# Refining a minibinder against phosphate butyryltransferase

The starting design is a 93-residue minibinder that lays its β-sheet against phosphate butyryltransferase from Bacteroides heparinolyticus.

Target sequence: MREGGADILMKGIINTDNLLRVILDKEHGLLPKGKVLTHLAVMQIPTYHKLLFFSDAAVIPRPTLQQRIEMIQYAIHTCYHFGIEQPRISLIHCTEKVSPKFPHSLDYVNIVELAEAGEFGNVIIDGPLDVKTSCEKTSGDIKGIVSPINGEADVLIFPNIESGNAFYKAVSLFSHADMAGLLQGPICPVVLPSRSDSGLSKYYSIAMACLTSHSDLK

Starting design: MQRVLERIVELEDGSKIRLRYVFLEQDGKLKAKARVMRLDDGNVRIYEFYEDKDGEIVEKYIDEDEEDEELREIAKEVYEEFVEEMEEIFDSE

On one side, the binder's R18, R20 and R35 form salt bridges with a target helix bearing E113 and E116. On the other, its L24, K31, K33, E48 and Y50 gather around V146 in a target loop, with K33 also reaching the target's D126. The binder's V44 and I46 rest against V98 in another target loop.

Each trial mutates the best design so far and is judged against it. All structures and outcomes are computed predictions, with no experimental confirmation.

## Trial 1: E48T

The binder's E48, on strand 4, touches the target's V146 and hydrogen-bonds to its backbone. With E48T, the binder is predicted to bind more tightly, and the mutation is kept.

Threonine still touches V146 but bonds to the backbone of target G144, while the binder's Q2 and Q26 lose some loop contacts. A short, uncharged residue that favors β-strands may be easier to bury here than glutamate.

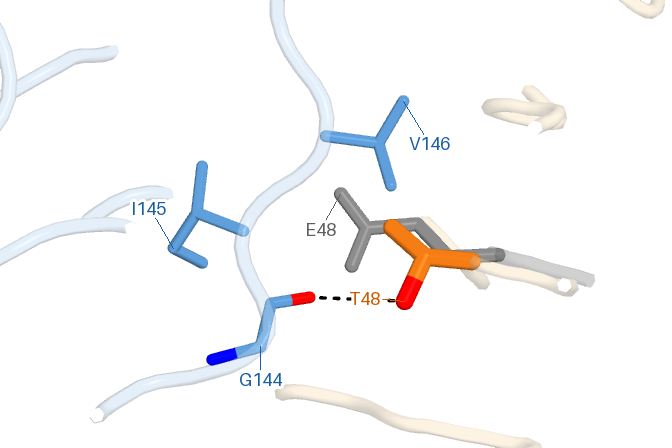
E48T beside target G144, I145 and V146, with the old side chain gray, the new one orange and target residues blue. In every panel, a dashed line is a polar contact in that particular model; some don't hold up in repeat predictions, and the text doesn't count them.

## Trial 2: K31Y, K33R and I46V

On strand 3, K31 and K33 contact target V146, and K33 pairs with target D126. I46, on strand 4, touches target V98. In the model, this variant underperforms the best design so far.

The binder shifts. Y31 still meets V146 and R33 keeps the salt bridge, but V46 no longer reaches V98, and binder R35 trades its bridge to target E113 for one to D126. Lost hydrophobic contact may contribute, though no single mutation can be blamed.

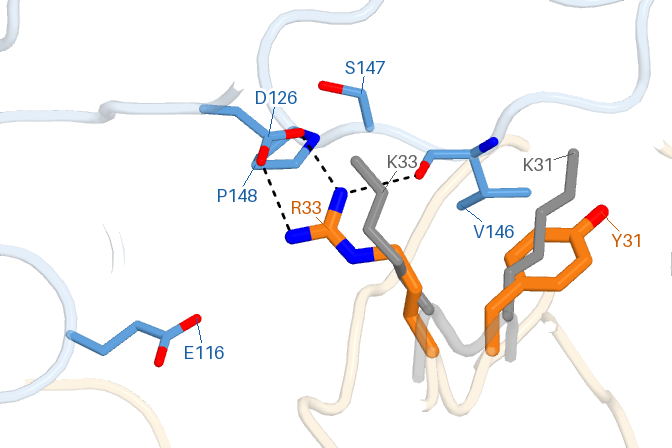
K33R and K31Y with target D126, V146 and P148.

## Trial 3: Q2M, V44I and K76R

Q2, on strand 1, grazes target E116 and P148. V44, on strand 4, touches target V98, and K76, in the helix, has no lasting contact. Predicted affinity is higher, so all three mutations go forward.

M2 settles against P148, I44 spans target V98 and V109, and R76 stays off the interface. Fuller coverage of nonpolar surface is a plausible reason, but the credit belongs to the group.

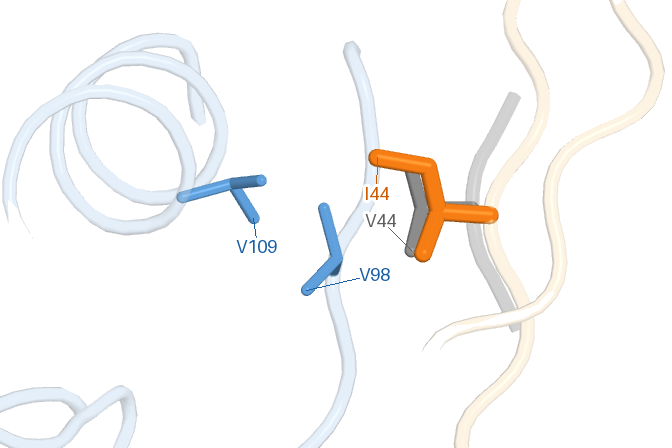
V44I with target V98 and V109.

## Trial 4: R35H

R35, on strand 3, lies against target V109 and forms salt bridges with target E113 and E116. Per the model, binding after R35H moves sharply downward.

The binder adopts a different pose, in which H35 hydrogen-bonds to E113. Histidine is shorter and mostly neutral, so it probably cannot replace arginine's reach across the acidic helix.

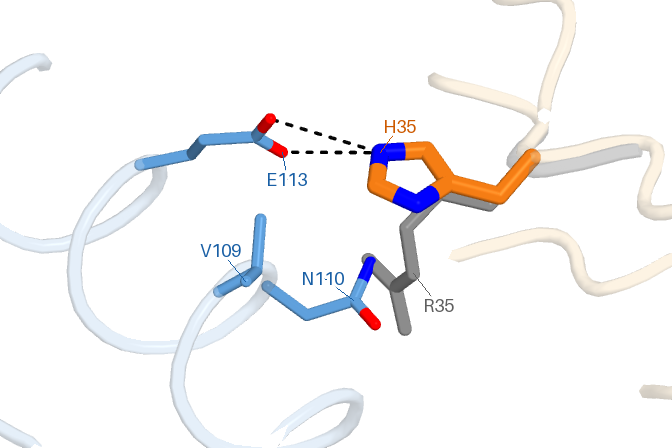
R35H near target V109, N110 and E113, with the old binder laid onto the new pose.

## Trial 5: R20L and I46L

R20, on strand 2, touches target E113 and pairs with E116, while binder I46 meets target V98. Under these mutations, expected affinity falls steeply.

The model cannot place the binder reliably, so new contacts are unknown. Removing a positive charge beside the glutamates is a likely cost, but the reshaped side chain at position 46 may also matter.

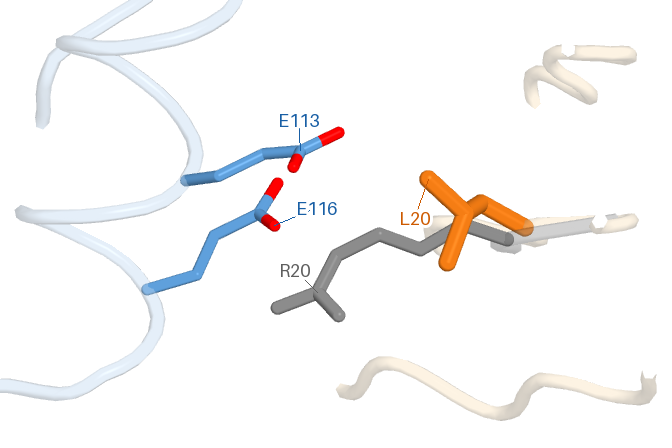
R20L with target E113 and E116, the variant laid onto the earlier design's pose.

## Trial 6: L24K and K33Y

L24, on strand 2, contacts target V146 and P148. K33 pairs with target D126, touches V146 and bonds to its backbone. The variant is predicted to bind far more loosely.

No dependable pose emerges. One mutation puts charge at a nonpolar contact and the other removes a salt bridge, so either could be responsible.

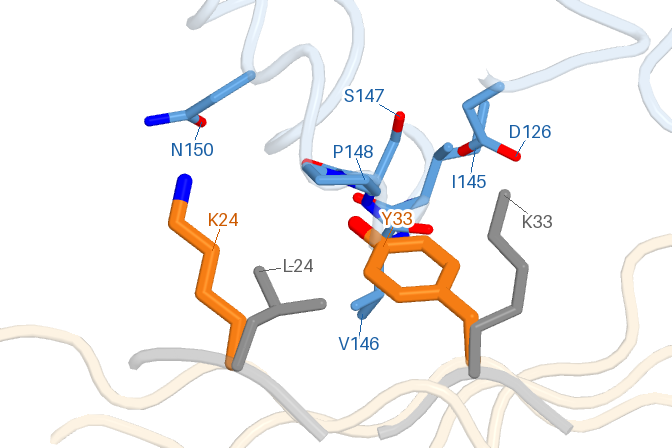
K33Y and L24K near target D126, V146 and P148, the variant laid onto the earlier design's pose.

## Trial 7: D27L, K31R and I44L

D27, in a binder loop, pairs with target K137 but sits near the similarly charged D141. K31 touches target V146, and I44 covers target V98 and V109. The modelled variant falls short of the best design so far.

L27 touches D141 and gives up the salt bridge, R31 stays on V146, and L44 retains only V109. Binder T48 also loses its backbone bond. Together these losses may outweigh any relief of repulsion.

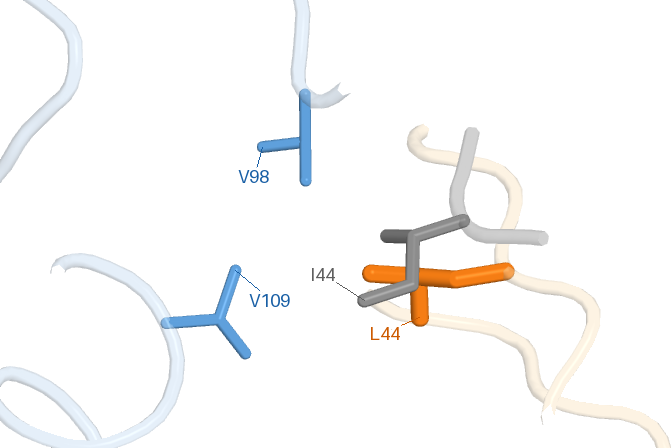
I44L with target V98 and V109.

## Trial 8: I44M

I44 lies across the target's V98 and V109. With methionine there, predicted affinity is similar, and isoleucine stays.

M44 touches the same valines. A flexible hydrophobic side chain can apparently cover this patch about as well as a branched one.

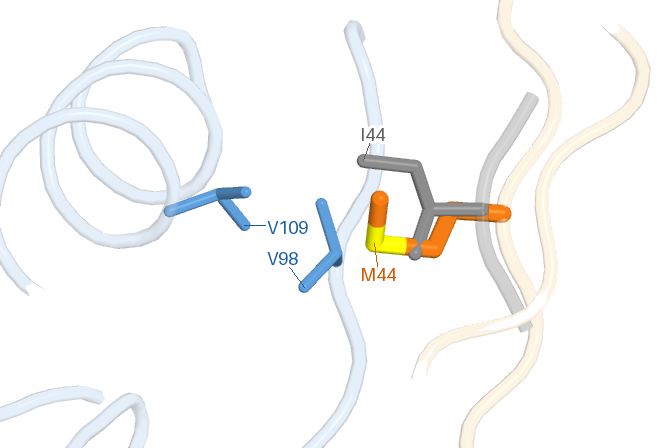
I44M with target V98 and V109.

## Trial 9: E59Q

E59, on strand 5, makes no consistent contact with the target. Computed binding moves upward after E59Q, and the mutation is adopted.

Q59 makes none either. Elsewhere, binder R35 gains contact with target E113 and Y50 with target G144, while L24 loses contact with target V146 and K33 its backbone bond there. These changes do not clearly explain the gain, though less negative charge may suit a partly acidic site.

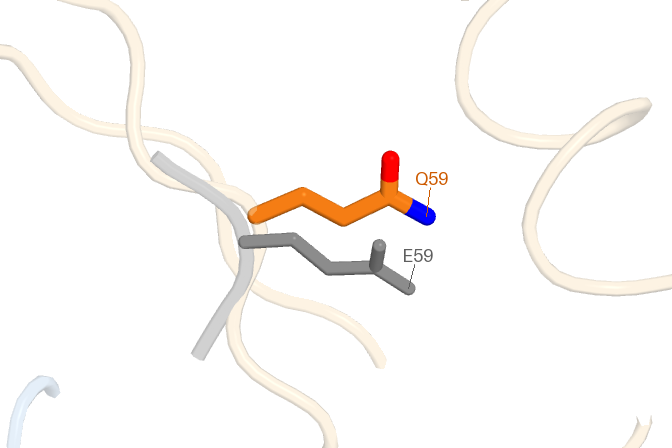
E59Q, with no target residue close enough to be drawn.

## Trial 10: E64D

E64, in a binder loop, only brushes the target's K97. Under E64D, predicted affinity holds about level, and glutamate stays.

D64 lies against K97 and forms a salt bridge. A charge pair at the rim may gain little once it displaces water, so a new contact need not mean a better design.

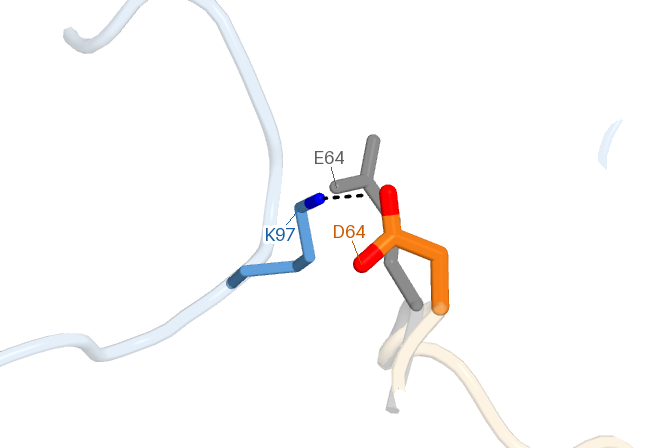
E64D with target K97.

## Trial 11: M2R and K31F

M2 rests on target P148. K31 touches target V146 and lies near another positive residue, target K137. With both mutations, the binder is expected to bind much more weakly.

R2 leaves the proline and only skims target V123 and I124. F31 keeps V146, but binder K33 loses that contact and T48 its bond to target G144. A loosened grip on the loop may explain the drop, without singling out either mutation.

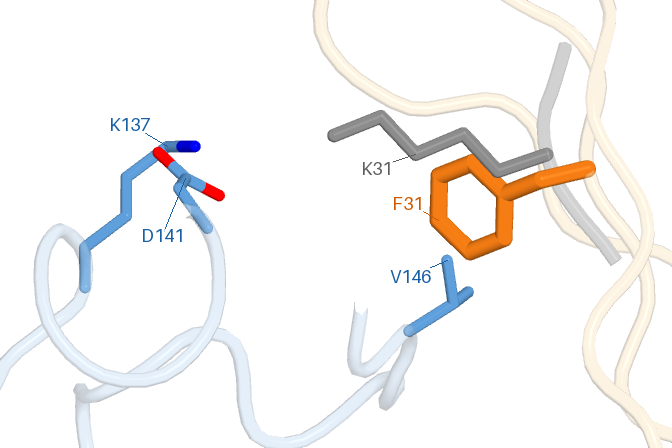
K31F with target K137, D141 and V146.

## Trial 12: K33Y

K33 forms a salt bridge with target D126 and touches target V146. In the prediction, K33Y alone performs far below the best design so far.

As in trial 6, the binder finds no reliable placement, and this time L24K is absent. Tyrosine removes the charge facing D126 and adds a rigid ring, either of which could disrupt the fit.

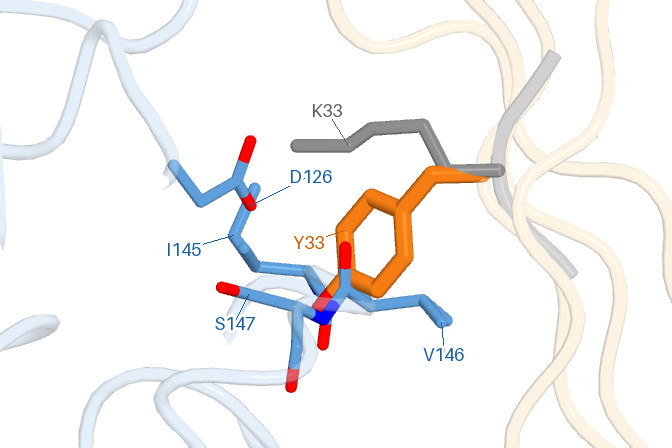
K33Y with target D126 and V146, the variant laid onto the earlier design's pose.

## Trial 13: L24F

L24 now sits against the target's S147 and P148. With L24F, predicted affinity is lower.

The ring keeps those contacts and adds target V146, but binder K33 loses V146 and K60 loses target K143. The larger side chain may gain its contact by unsettling the fit around it.

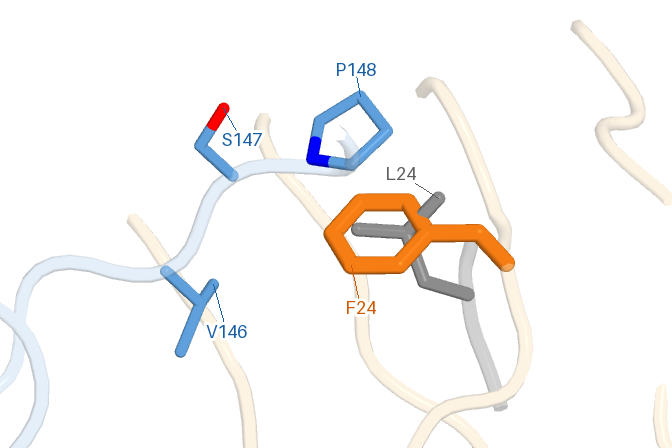
L24F with target V146, S147 and P148.

## Trial 14: L24S, R35L and I46F

L24 meets target S147 and P148, R35 engages target V109, E113 and E116, and I46 touches target V98. Modelled binding drops sharply.

The binder docks differently, with S24 hydrogen-bonding to target E119, L35 touching L106, and F46 lying on V109 and E113. Losing the arginine fits trial 4, though the other mutations also abandon their original partners.

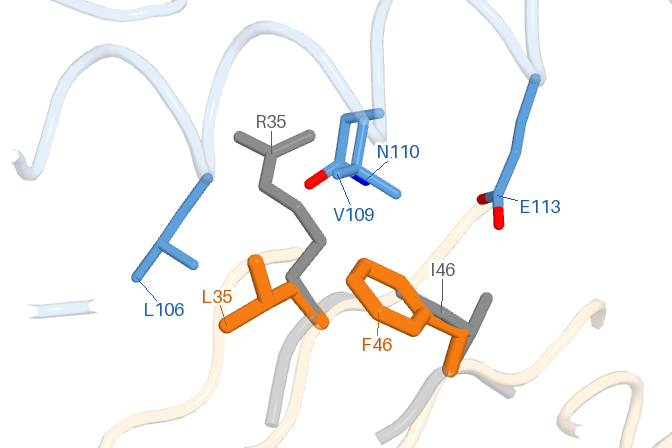
R35L and I46F with target L106, V109 and E113, the old binder laid onto the new pose.

## Trial 15: L24M, A32R and I44M

L24 touches target S147 and P148, A32 on strand 3 grazes target V146, and I44 covers target V98 and V109. The binder's expected affinity declines steeply.

M24 adds V146, R32 remains marginal, M44 slips off the target, and binder T48 loses its backbone bond. Since I44M alone was neutral in trial 8, suspicion falls on the other mutations or the combination. Arginine in place of a small alanine might strain the binder's fold.

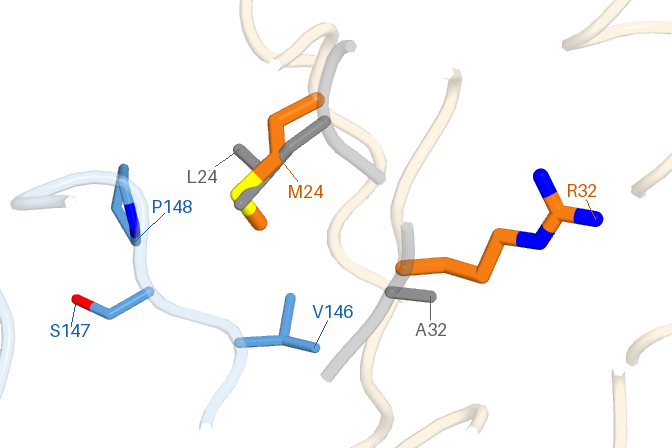
L24M and A32R with target V146, S147 and P148.

## Trial 16: R18N, I44F and E64W

R18, on strand 2, pairs with target E113. I44 touches target V98 and V109, and E64 brushes target K97. This variant is predicted to bind far less tightly.

The model settles on no trustworthy arrangement. The missing positive charge and the bulky new rings are all possible causes, and this trial cannot separate them.

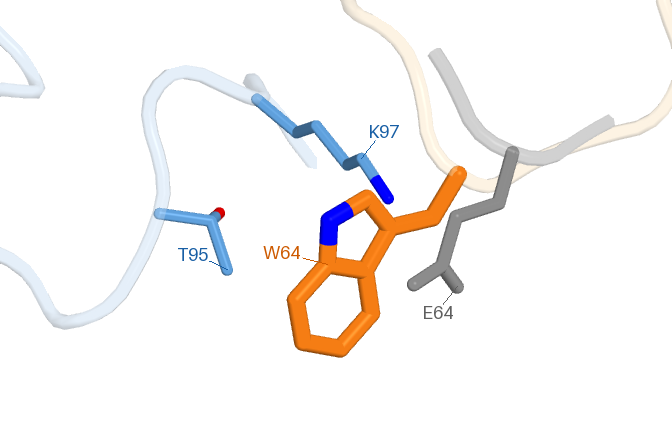
E64W with target T95 and K97, the variant laid onto the earlier design's pose.

## Trial 17: A34L and L71I

Neither A34, on strand 3, nor L71, in the helix, keeps contact with the target. In the model, the variant outperforms the best design so far, and both mutations are kept.

The new residues also stay off the target, so contacts do not explain the gain. They may fill the binder's core more snugly and steady the sheet.

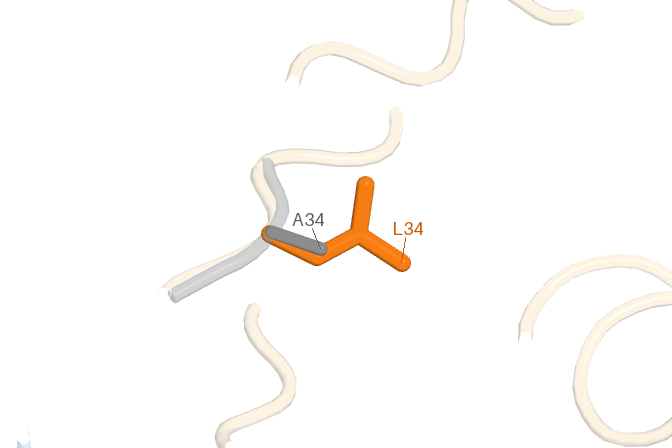
A34L, with no target residue close enough to be drawn.

## Trial 18: V22H

V22, on strand 2, makes only glancing contact with target E116. With V22H, computed affinity is lower, and valine stays.

H22 hydrogen-bonds to E116, but binder R35 loses its close fit against target E113, and L24 moves from target S147 to V146. The ring may crowd a region already served by arginines.

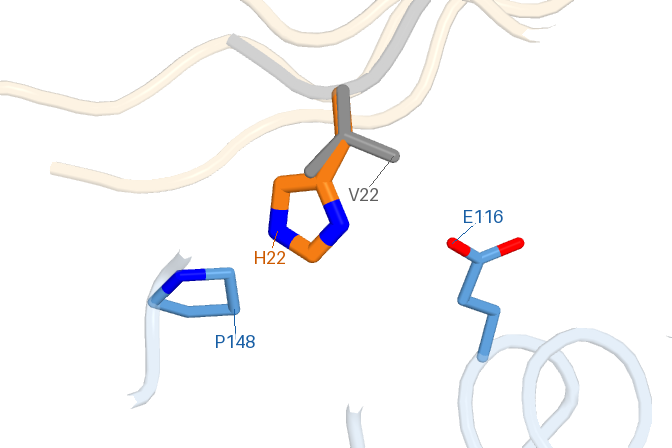
V22H with target E116 and P148.

## The final design

The best design comes from trial 17 and carries Q2M, A34L, V44I, E48T, E59Q, L71I and K76R. It is predicted to bind far better than the starting design, with a confidently modelled interface.

Final sequence: MMRVLERIVELEDGSKIRLRYVFLEQDGKLKAKLRVMRLDDGNIRIYTFYEDKDGEIVQKYIDEDEEDEEIREIAREVYEEFVEEMEEIFDSE

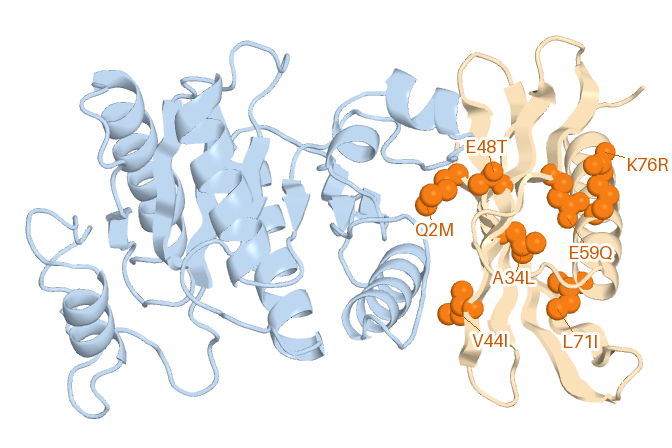
The final complex, with the target pale blue, the binder pale orange and side chains that differ from the start as orange spheres.

## What this target wants

The predictions favor long, positive side chains facing the target's acidic residues: binder R18, R20 and R35 at E113 and E116, and K33 at D126. Single mutations support this for positions 33 and 35, whereas 18 and 20 changed only in groups.

Around the target loop from G144 to P148, they favor a small hydrogen-bonding threonine at binder position 48 and leucine at 24. Moderately sized hydrophobic residues appear to suit the nonpolar spots, with methionine at 2 on target P148 and isoleucine or methionine at 44 across target V98 and V109. Changes away from the interface, such as E59Q, can also help.

The predictions argue against removing the central positive charges or introducing rings at binder positions 22, 24, 33 and 35. They favor preserving the fit of the whole sheet over adding a contact that displaces its neighbors.